Target, an MD-2-related lipid-recognition domain protein from mosquitoes (Culicidae): MYKFLLIAALVPAILAQTPVRQCPNGAGLPESVDINGCTTSPCPIQNGAPIQAVARGITSPVATNGMTSYIVIRLAGLQIPFPMPDGLEDACAVGTAPGTCPVSAGQTFDYTLDHEGQALALTGVTVQVEVGLRADDNSVIGCLLFDAQIVG
Starting binder, a nanobody: QVQLQESGGGLVQPGGSLRLSCAASGLISSILAMGWFRQAPGKEREFVAMISWKEGYADYADSVKGRFTISRDNGKNTVYLQMDSLKPEDTAVYYCAALYLRGESLDPDNVEVSWGQGTQVTVSS

Predicted starting complex, target first:
Amino acid sequence: MYKFLLIAALVPAILAQTPVRQCPNGAGLPESVDINGCTTSPCPIQNGAPIQAVARGITSPVATNGMTSYIVIRLAGLQIPFPMPDGLEDACAVGTAPGTCPVSAGQTFDYTLDHEGQALALTGVTVQVEVGLRADDNSVIGCLLFDAQIVG
Amino acid sequence: QVQLQESGGGLVQPGGSLRLSCAASGLISSILAMGWFRQAPGKEREFVAMISWKEGYADYADSVKGRFTISRDNGKNTVYLQMDSLKPEDTAVYYCAALYLRGESLDPDNVEVSWGQGTQVTVSS
Repeated sequence: MYKFLLIAALVPAILAQTPVRQCPNGAGLPESVDINGCTTSPCPIQNGAPIQAVARGITSPVATNGMTSYIVIRLAGLQIPFPMPDGLEDACAVGTAPGTCPVSAGQTFDYTLDHEGQALALTGVTVQVEVGLRADDNSVIGCLLFDAQIVG
Repeated sequence: QVQLQESGGGLVQPGGSLRLSCAASGLISSILAMGWFRQAPGKEREFVAMISWKEGYADYADSVKGRFTISRDNGKNTVYLQMDSLKPEDTAVYYCAALYLRGESLDPDNVEVSWGQGTQVTVSS
């Protein structure tokens, strides 16, 4: 008698939706990251189009009254200009739940960055994208790094 | 105003090698990075390799890693692409590109791209 053991196929849990890695600065990774629903590396990003990055489960190692978001883009080690629109960089005002700031040491929170997009001069390239949050003392309290392919 | 002149394309058998060169002139002090793209008939232009001018860091498309090597000679304002272990799917027009600063400050509006006219690489099947 032949027994079929149907092991329920574990549908992979989406534990890290967008493939990300720790920034060189060593700051803690969010528990999960979703950038435009991307599940591949490099992540295809339409040139100049709006970008949403959702970072969940950021744990601050320090107390801080304010948080400043930043983006650094690199191509072959070259830092490419990518401006943060005025007001968008204040992560206490935009992208966090009301009352998140002041942040206590050990506090966990979520952050959403909605960027209108910035057209880059060169497309078809893969760039390294760093997204981080900086406390008032300039320490980085959360950071993620991912690869993006700029599609034109 | 960076002008680019490619050379070194040609016909080669599978498994063969070619070396492409691209010389820059004009606003050469403003160059931030140089690299190579390629376009096969009926396909979109695709990235091949890029090297940052000051730092000399290189990036490659996955399809060419381990086979192609980009290098630069800052004294000659020239970037090179050494192509080894060539395959028929490497057949394309190869374009040199330069990313350069046009203006006083490094911001997106001041960063421009110049393209060469292209050089044909044909890997016979």

The target belongs to a family known for binding lipids, and the sequence shown may be one domain of a longer protein. Binder residues are numbered straight along the chain, not by an antibody scheme.

The site is built from strand residues (I73, L75, L78 to P81, G124 to T126, Q128, Q149) and loop residues (A76, F82, P83, Q118, L120 to T123). Most are greasy, a few are polar, and none carries a charge. In the starting nanobody, CDR1 offers L32 to target L78. CDR2 sets M50 on L75, while S52 and D59 hydrogen-bond to the backbone of A76 and Y57 leans on A76 and G77. CDR3 brings L99, P108 and V113, and the framework adds F37, F47 and W115. All structures and effects here come from a prediction model, not from measurement, and real binding may differ.

Problem: What happens with A33R+V111K? A33 sits in CDR1, grazing target L78. V111 sits in CDR3, brushing A121. Both are small and greasy, and both changes bring in a long, positively charged side chain.

Solution: The mutant is predicted to strongly destabilize the complex, so the running best remains the starting design. The model finds no placement it trusts, so there are no new contacts to read. A likely reason is that the site has no acidic residue to pair with the added charges. The two changes come together, so the blame cannot be divided.

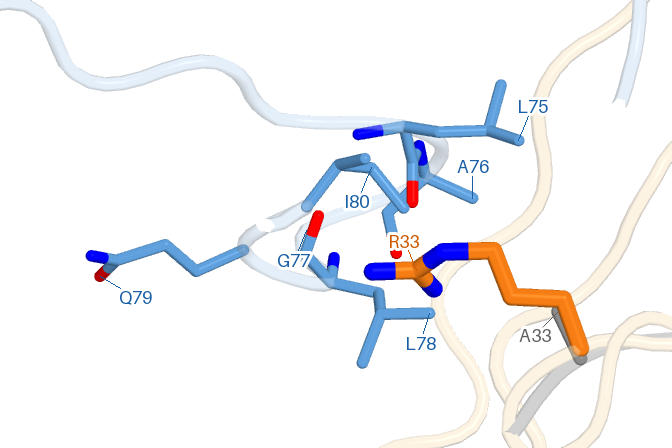
A33R beside target residues L75 to I80, with the old side chain in gray, the new one in orange and the target's residues in blue. Only one of the repeated predictions is pictured each time, with dashes for its possible hydrogen bonds; only those that persist from model to model count as bonds in the text.

Problem: Now keep everything greasy and alter only shape, with L32F+I51L. L32 in CDR1 packs against target L78, and I51 in CDR2 lightly touches A76. Does the interface tolerate a larger ring and a reshaped aliphatic chain?

Solution: It does not, according to the model: the mutant is predicted to strongly destabilize the complex, and the running best stands. Again the predicted pose cannot be relied on. Perhaps the bulkier F32 does not fit where L32 did, but I51L may matter as much.

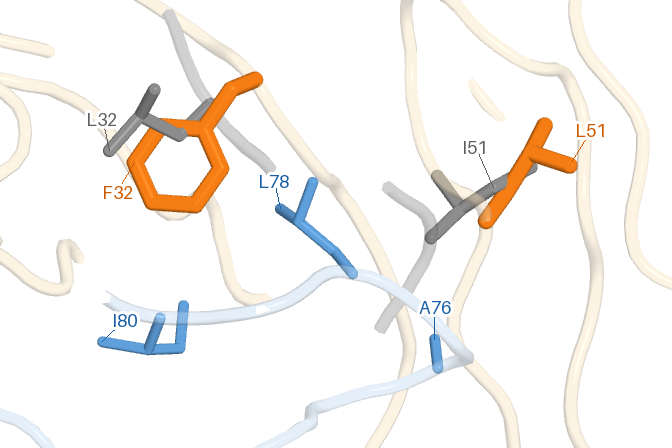
L32F and I51L, shown with target residues A76, L78 and I80.

Problem: Consider two neighbors in CDR3, L106N+D107E. L106 skims target Q79 and P81, and D107 skims P81. The first change swaps a greasy side chain for a polar amide, and the second keeps the negative charge on a longer chain.

Solution: This mutant, too, is predicted to strongly destabilize the complex and is dropped. No dependable pose emerges. The loss of a greasy side chain at 106 is one plausible cause, though the pair leaves it unproven.

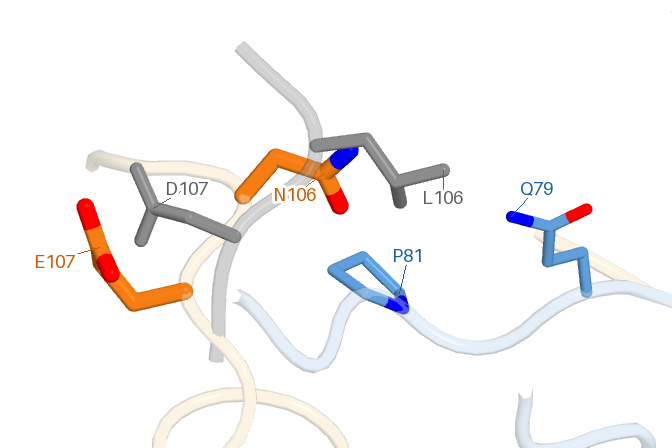
L106N and D107E, shown with target residues Q79 and P81.

Problem: V113, near the end of CDR3, packs on target A121 and L122. What does V113I do, adding a little bulk without changing the chemistry?

Solution: Almost nothing: the complex is predicted to be about as stable as before, and the running best is kept. I113 only grazes A121 and V125. V111 gains packing on I80, while F37 and W115 lose L122 and F47 loses V125. Since both side chains are greasy and close in size, a near-neutral result is unsurprising.

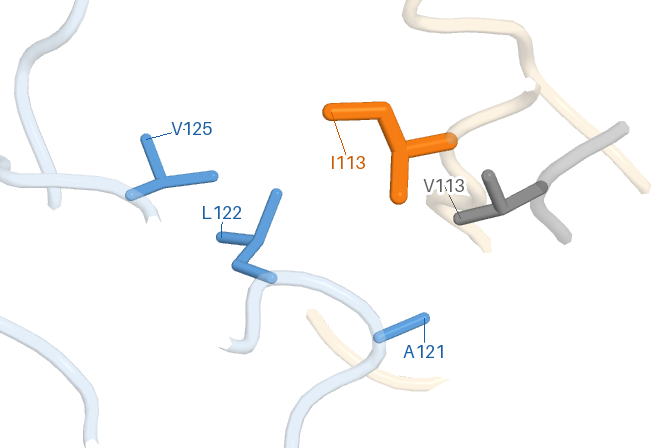
V113I, shown with target residues A121, L122 and V125.

Problem: Turn to CDR2 with Y57R+D59L. Y57 packs on target A76 and G77. D59 packs on A76 and hydrogen-bonds to its backbone. One change adds a positive charge, and the other removes a negative one.

Solution: The pair is predicted to destabilize the complex, and it is set aside. The nanobody also settles into a different pose, with R57 against A121 and L59 only skimming residues from I80 to A121. L59 cannot make the side-chain hydrogen bond that D59 made, which may contribute, but the pair does not show which change costs more.

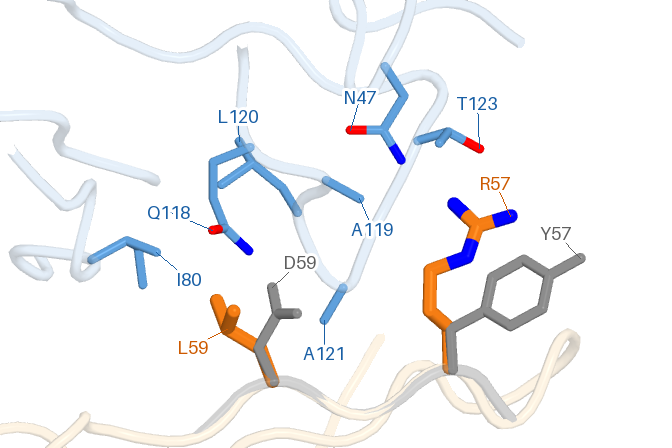
Y57R and D59L, with the old binder laid onto the new pose, near target residues N47, I80, Q118 to A121 and T123.

Problem: How much does the ring of Y57 matter by itself? Y57S trades a large aromatic side chain on target A76 and G77 for a small polar one.

Solution: Very little, it seems. The mutant is predicted to leave stability essentially unchanged, and the running best stays. S57 just touches A76. Elsewhere, the backbone of R45 hydrogen-bonds to Q149, F47 moves from V125 to T126, and L99 reaches L75, while L32 loses L78 and F37 loses L122. The gains may offset the losses, so the tyrosine looks dispensable here.

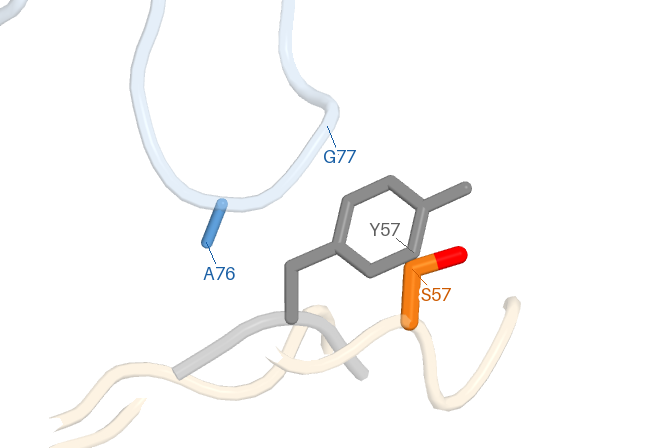
Y57S, shown with target residues A76 and G77.

Problem: Back to V113, which packs on target A121 and L122. Does V113L, another greasy enlargement, fare differently from isoleucine?

Solution: No clear difference appears; the mutant is predicted neither to stabilize nor to destabilize the complex noticeably, and it is not carried forward. L113 keeps L122, and neighboring E112 takes up A121. L32, F37 and F47 lose contacts with L78, L122 and V125. The position seems to accept several greasy side chains in this background.

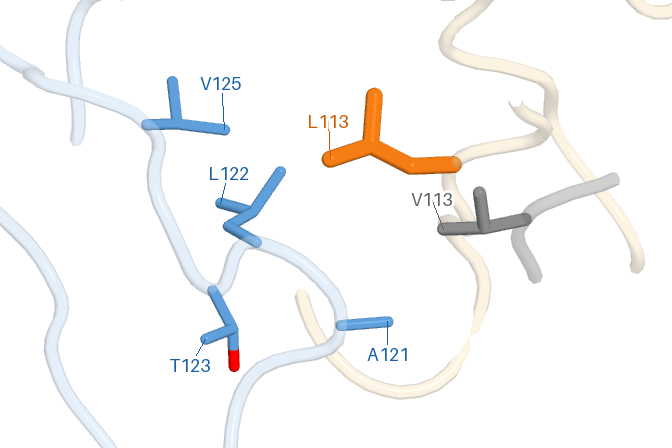
V113L, shown with target residues A121 to T123 and V125.

Problem: L106 in CDR3 only brushes target Q79 and P81. Would L106F, with its larger aromatic ring, turn that brush into something useful?

Solution: F106 does pack on Q79, I80 and P81, yet the complex is predicted to be no more stable than before. The running best holds. The added contacts do not explain why there is no gain; they are a reminder that more touching is not always better.

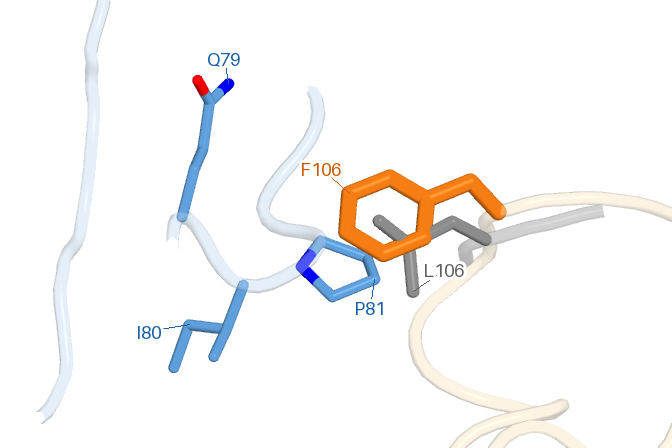
L106F, shown with target residues Q79, I80 and P81.

Problem: Two positions further along CDR3, try P108I+D109E. P108 packs on target P83, while D109 has no steady contact. The first change replaces a rigid ring with a branched greasy chain, and the second lengthens an acidic one.

Solution: The mutant is predicted to stabilize the complex, and it becomes the running best. I108 packs on I73, I80, F82 and L120, and its backbone hydrogen-bonds with that of P81. E109 grazes P83 and Q118, V111 gains I80, and F47 gives up V125. A greasy side chain among greasy neighbors is the likely source of the gain, although E109 may help.

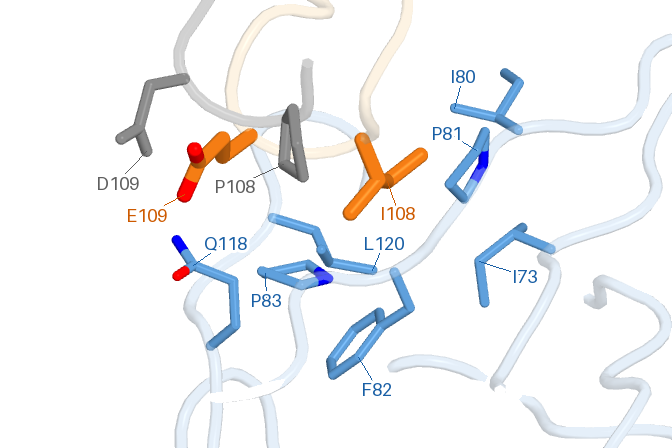
P108I and D109E, with the old binder laid onto the new pose, near target residues I73, I80 to P83, Q118 and L120.

Problem: With I108 and E109 in place, A33 in CDR1 still only grazes target L78. What does A33T do, adding a slightly larger side chain with a hydroxyl group?

Solution: The change is predicted to destabilize the complex, so A33 stays. T33 packs on L78 more fully than alanine does, so the listed contacts offer no explanation for the loss.

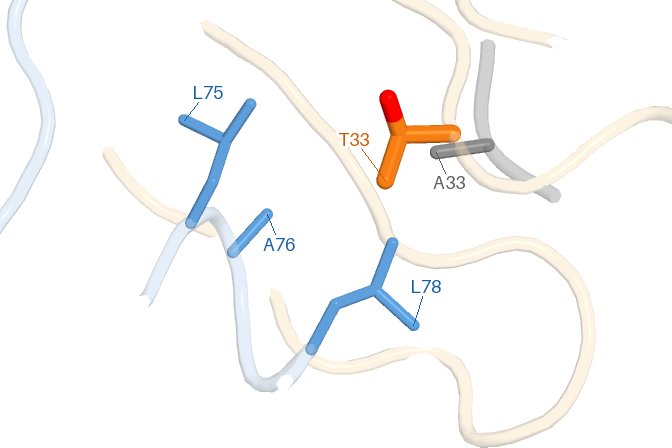
A33T, shown with target residues L75, A76 and L78.

Problem: Does a smaller CDR2 neighbor alter that answer? A33T+Y57S combines the same threonine with a serine at 57. In the running best, A33 brushes target L78 and Y57 packs on G77.

Solution: The pair is still predicted to destabilize the complex, and neither change is kept. T33 packs on L78 again, and S57 skims A76 and G77. E112 gains A121, while V113 exchanges side-chain packing on A121 for a backbone-to-backbone hydrogen bond with it. Shrinking residue 57 does not rescue threonine here, and the contacts do not say why.

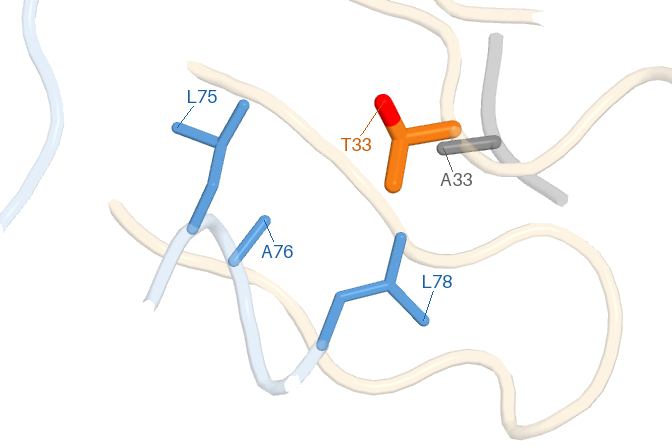
A33T, from the mutant that also carries Y57S, shown with target residues L75, A76 and L78.

Problem: Next comes D59Q+E112Y. D59 in CDR2 packs on target A76, and E112 in CDR3 barely meets A121. Both changes remove a negative charge, one for an amide and the other for a large aromatic ring.

Solution: The mutant is predicted to destabilize the complex, and the running best is unchanged. Locally things look good: Q59 packs on A76 and hydrogen-bonds to its backbone, and Y112 packs on A121. F37, V113 and W115 gain T126, V125 and G124, but L99 loses L122 and V113 loses A121. The bulk of Y112 may disturb its neighbors, though the pair cannot confirm that.

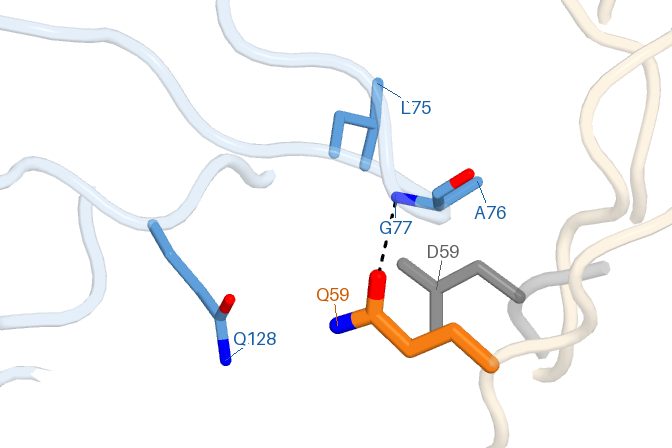
D59Q, shown with target residues L75, A76, G77 and Q128.

Problem: Can aromatic rings improve the tip of CDR3? D107Y+I108F tests it. D107 skims target I80 to P83, while I108 packs on I73, I80, F82 and L120 and shares a backbone hydrogen bond with P81.

Solution: The rings are predicted to destabilize the complex, and the running best keeps D107 and I108. F108 retains every contact of I108, Y107 packs on P81, and F47 regains V125. Contacts alone therefore do not account for the loss; two larger side chains may simply fit less comfortably.

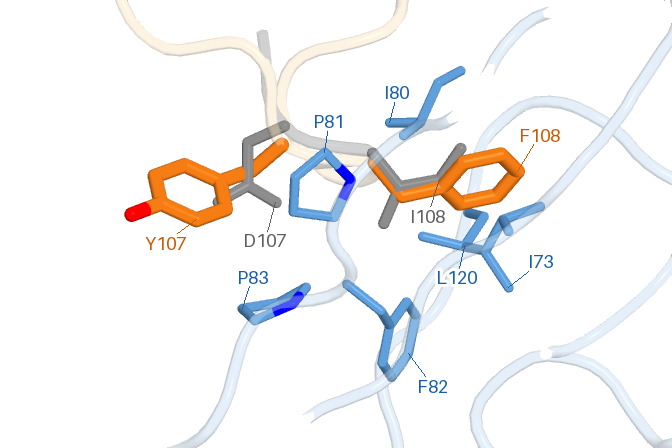
D107Y and I108F, shown with target residues I73, I80 to P83 and L120.

Problem: Stay in CDR3 with L99I+D107L. L99 packs on target L122, and D107 hovers near I80, P81, F82 and P83. One change reshapes a greasy side chain, and the other replaces a charge with grease.

Solution: This mutant is predicted to stabilize the complex and is the new running best. I99 packs on L75 and V125, and L107 settles on P83. F37 gains T126, E112 gains A121, and V113 forms a backbone-to-backbone hydrogen bond with A121 but loses side-chain packing there. D59 lets go of A76. An uncharged, greasy L107 plausibly suits its surroundings better than D107, but the share owed to I99 is unknown.

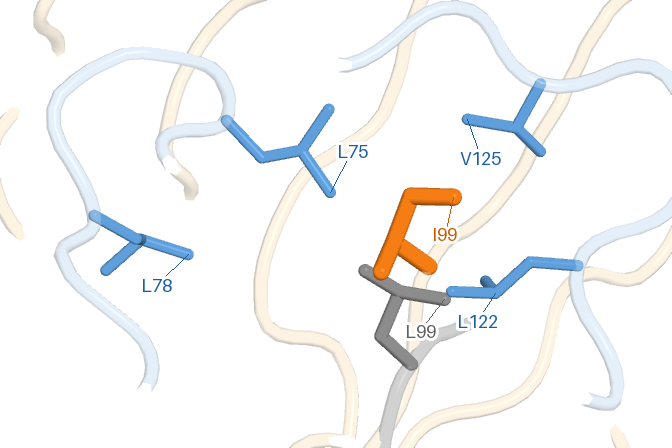
L99I, shown with target residues L75, L78, L122 and V125.

Problem: In this new background, take A33G+V113L. A33 grazes target A76. V113 packs on L122 and V125 and hydrogen-bonds with A121, backbone to backbone.

Solution: The mutant is predicted to strongly destabilize the complex and goes no further. G33 has no steady contact. L113 still packs on L122 and V125, but the hydrogen bond with A121 disappears. F37 loses T126, I99 loses V125, and W115 loses its hydrogen bond to the backbone of T123. These losses fit a weaker predicted interface, but they cannot be assigned to one change.

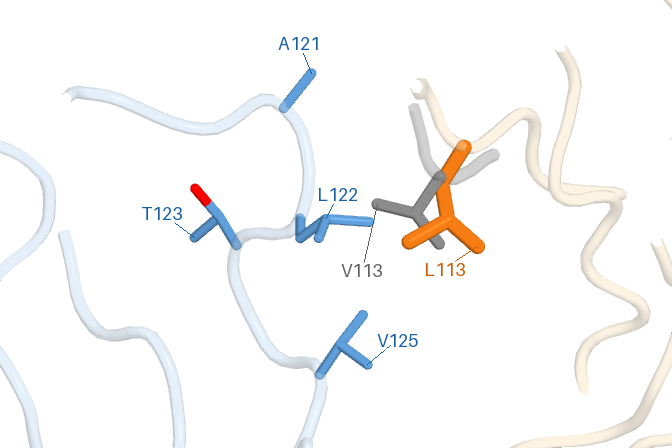
V113L, from the mutant that also carries A33G, shown with target residues A121 to T123 and V125.

Problem: What does the side chain at 113 contribute? V113G removes it, along with the packing on target L122 and V125, and leaves the backbone to meet A121.

Solution: The complex is predicted to be destabilized, and V113 stays in the running best. G113 keeps the backbone hydrogen bond with A121 but packs on nothing. I99 gains L122, while F37 loses T126 and W115 loses V125. Since this change stands alone, the missing greasy side chain is the likely cause.

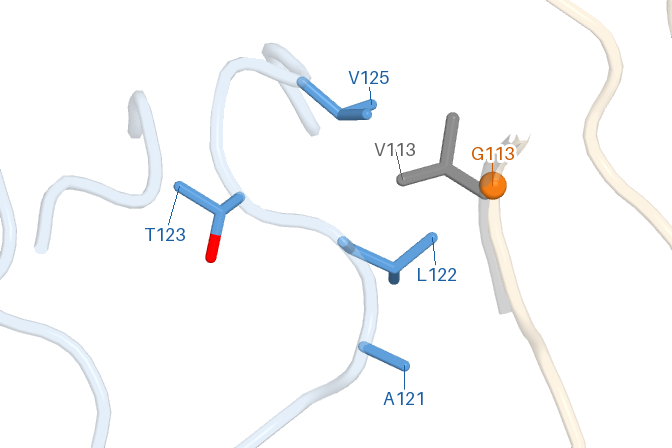
V113G, shown with target residues A121 to T123 and V125.

Problem: Return to A33T, now with I99 and L107 in the running best. A33 only brushes target A76. Does threonine behave as it did before?

Solution: It does not. This time the change is predicted to stabilize the complex, and it joins the running best. T33 packs on L75 rather than L78, and D59 gains a hydrogen bond to Q128. The altered surroundings probably matter, but whether I99, L107 or both make the difference is not isolated.

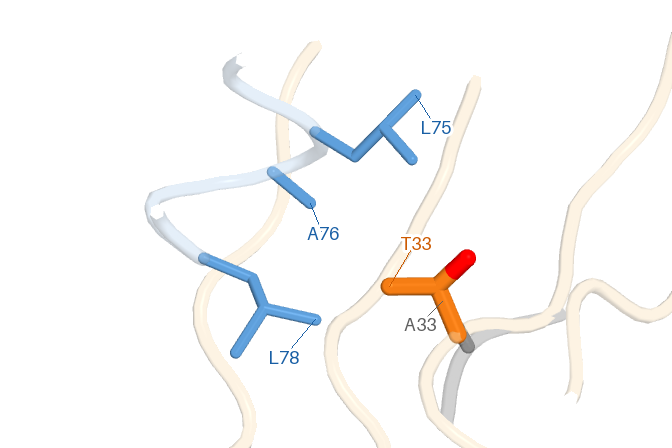
A33T, shown with target residues L75, A76 and L78.

The running best is now the overall best. It carries A33T+L99I+D107L+P108I+D109E and is predicted to stabilize the complex strongly compared with the starting design.

Final binder: QVQLQESGGGLVQPGGSLRLSCAASGLISSILTMGWFRQAPGKEREFVAMISWKEGYADYADSVKGRFTISRDNGKNTVYLQMDSLKPEDTAVYYCAAIYLRGESLLIENVEVSWGQGTQVTVSS

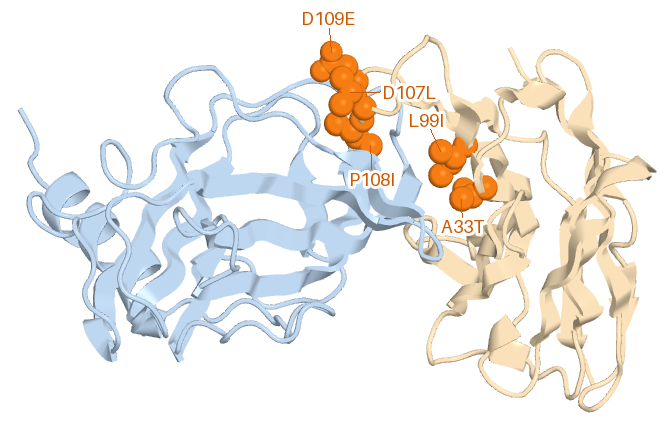
The whole final complex, with the target in pale blue, the binder in pale orange and the side chains that differ from the start as orange spheres.

What does this target want from a binder? The predictions favor a greasy CDR3 against a greasy, uncharged surface. Position 108 is central: isoleucine there reaches I73, I80, F82, L120 and L122, though its gain arrives together with E109. Leucine at 107 and isoleucine at 99 are favored as a pair. Position 113 needs a greasy side chain, since glycine alone costs stability; isoleucine and leucine are neutral in the starting design, but valine is the safer choice later on. At 106, leucine is enough, and phenylalanine adds nothing.

Around this core, D59 offers polar contacts to A76 and Q128, and every mutant that replaces it does worse, always with a second change present. Position 57 is more forgiving, as serine is neutral there in the starting design. Threonine at 33 helps only after 99 and 107 have changed, so a rejected change can merit another try in a new background. F37, F47 and W115 also line the interface, but they are never varied, so their needs remain untested.

The predictions advise against positive charge at 33 and 111, asparagine at 106 with glutamate at 107, and paired aromatic rings at 107 and 108. Each of those warnings rests on changes made together, so the individual culprits remain open.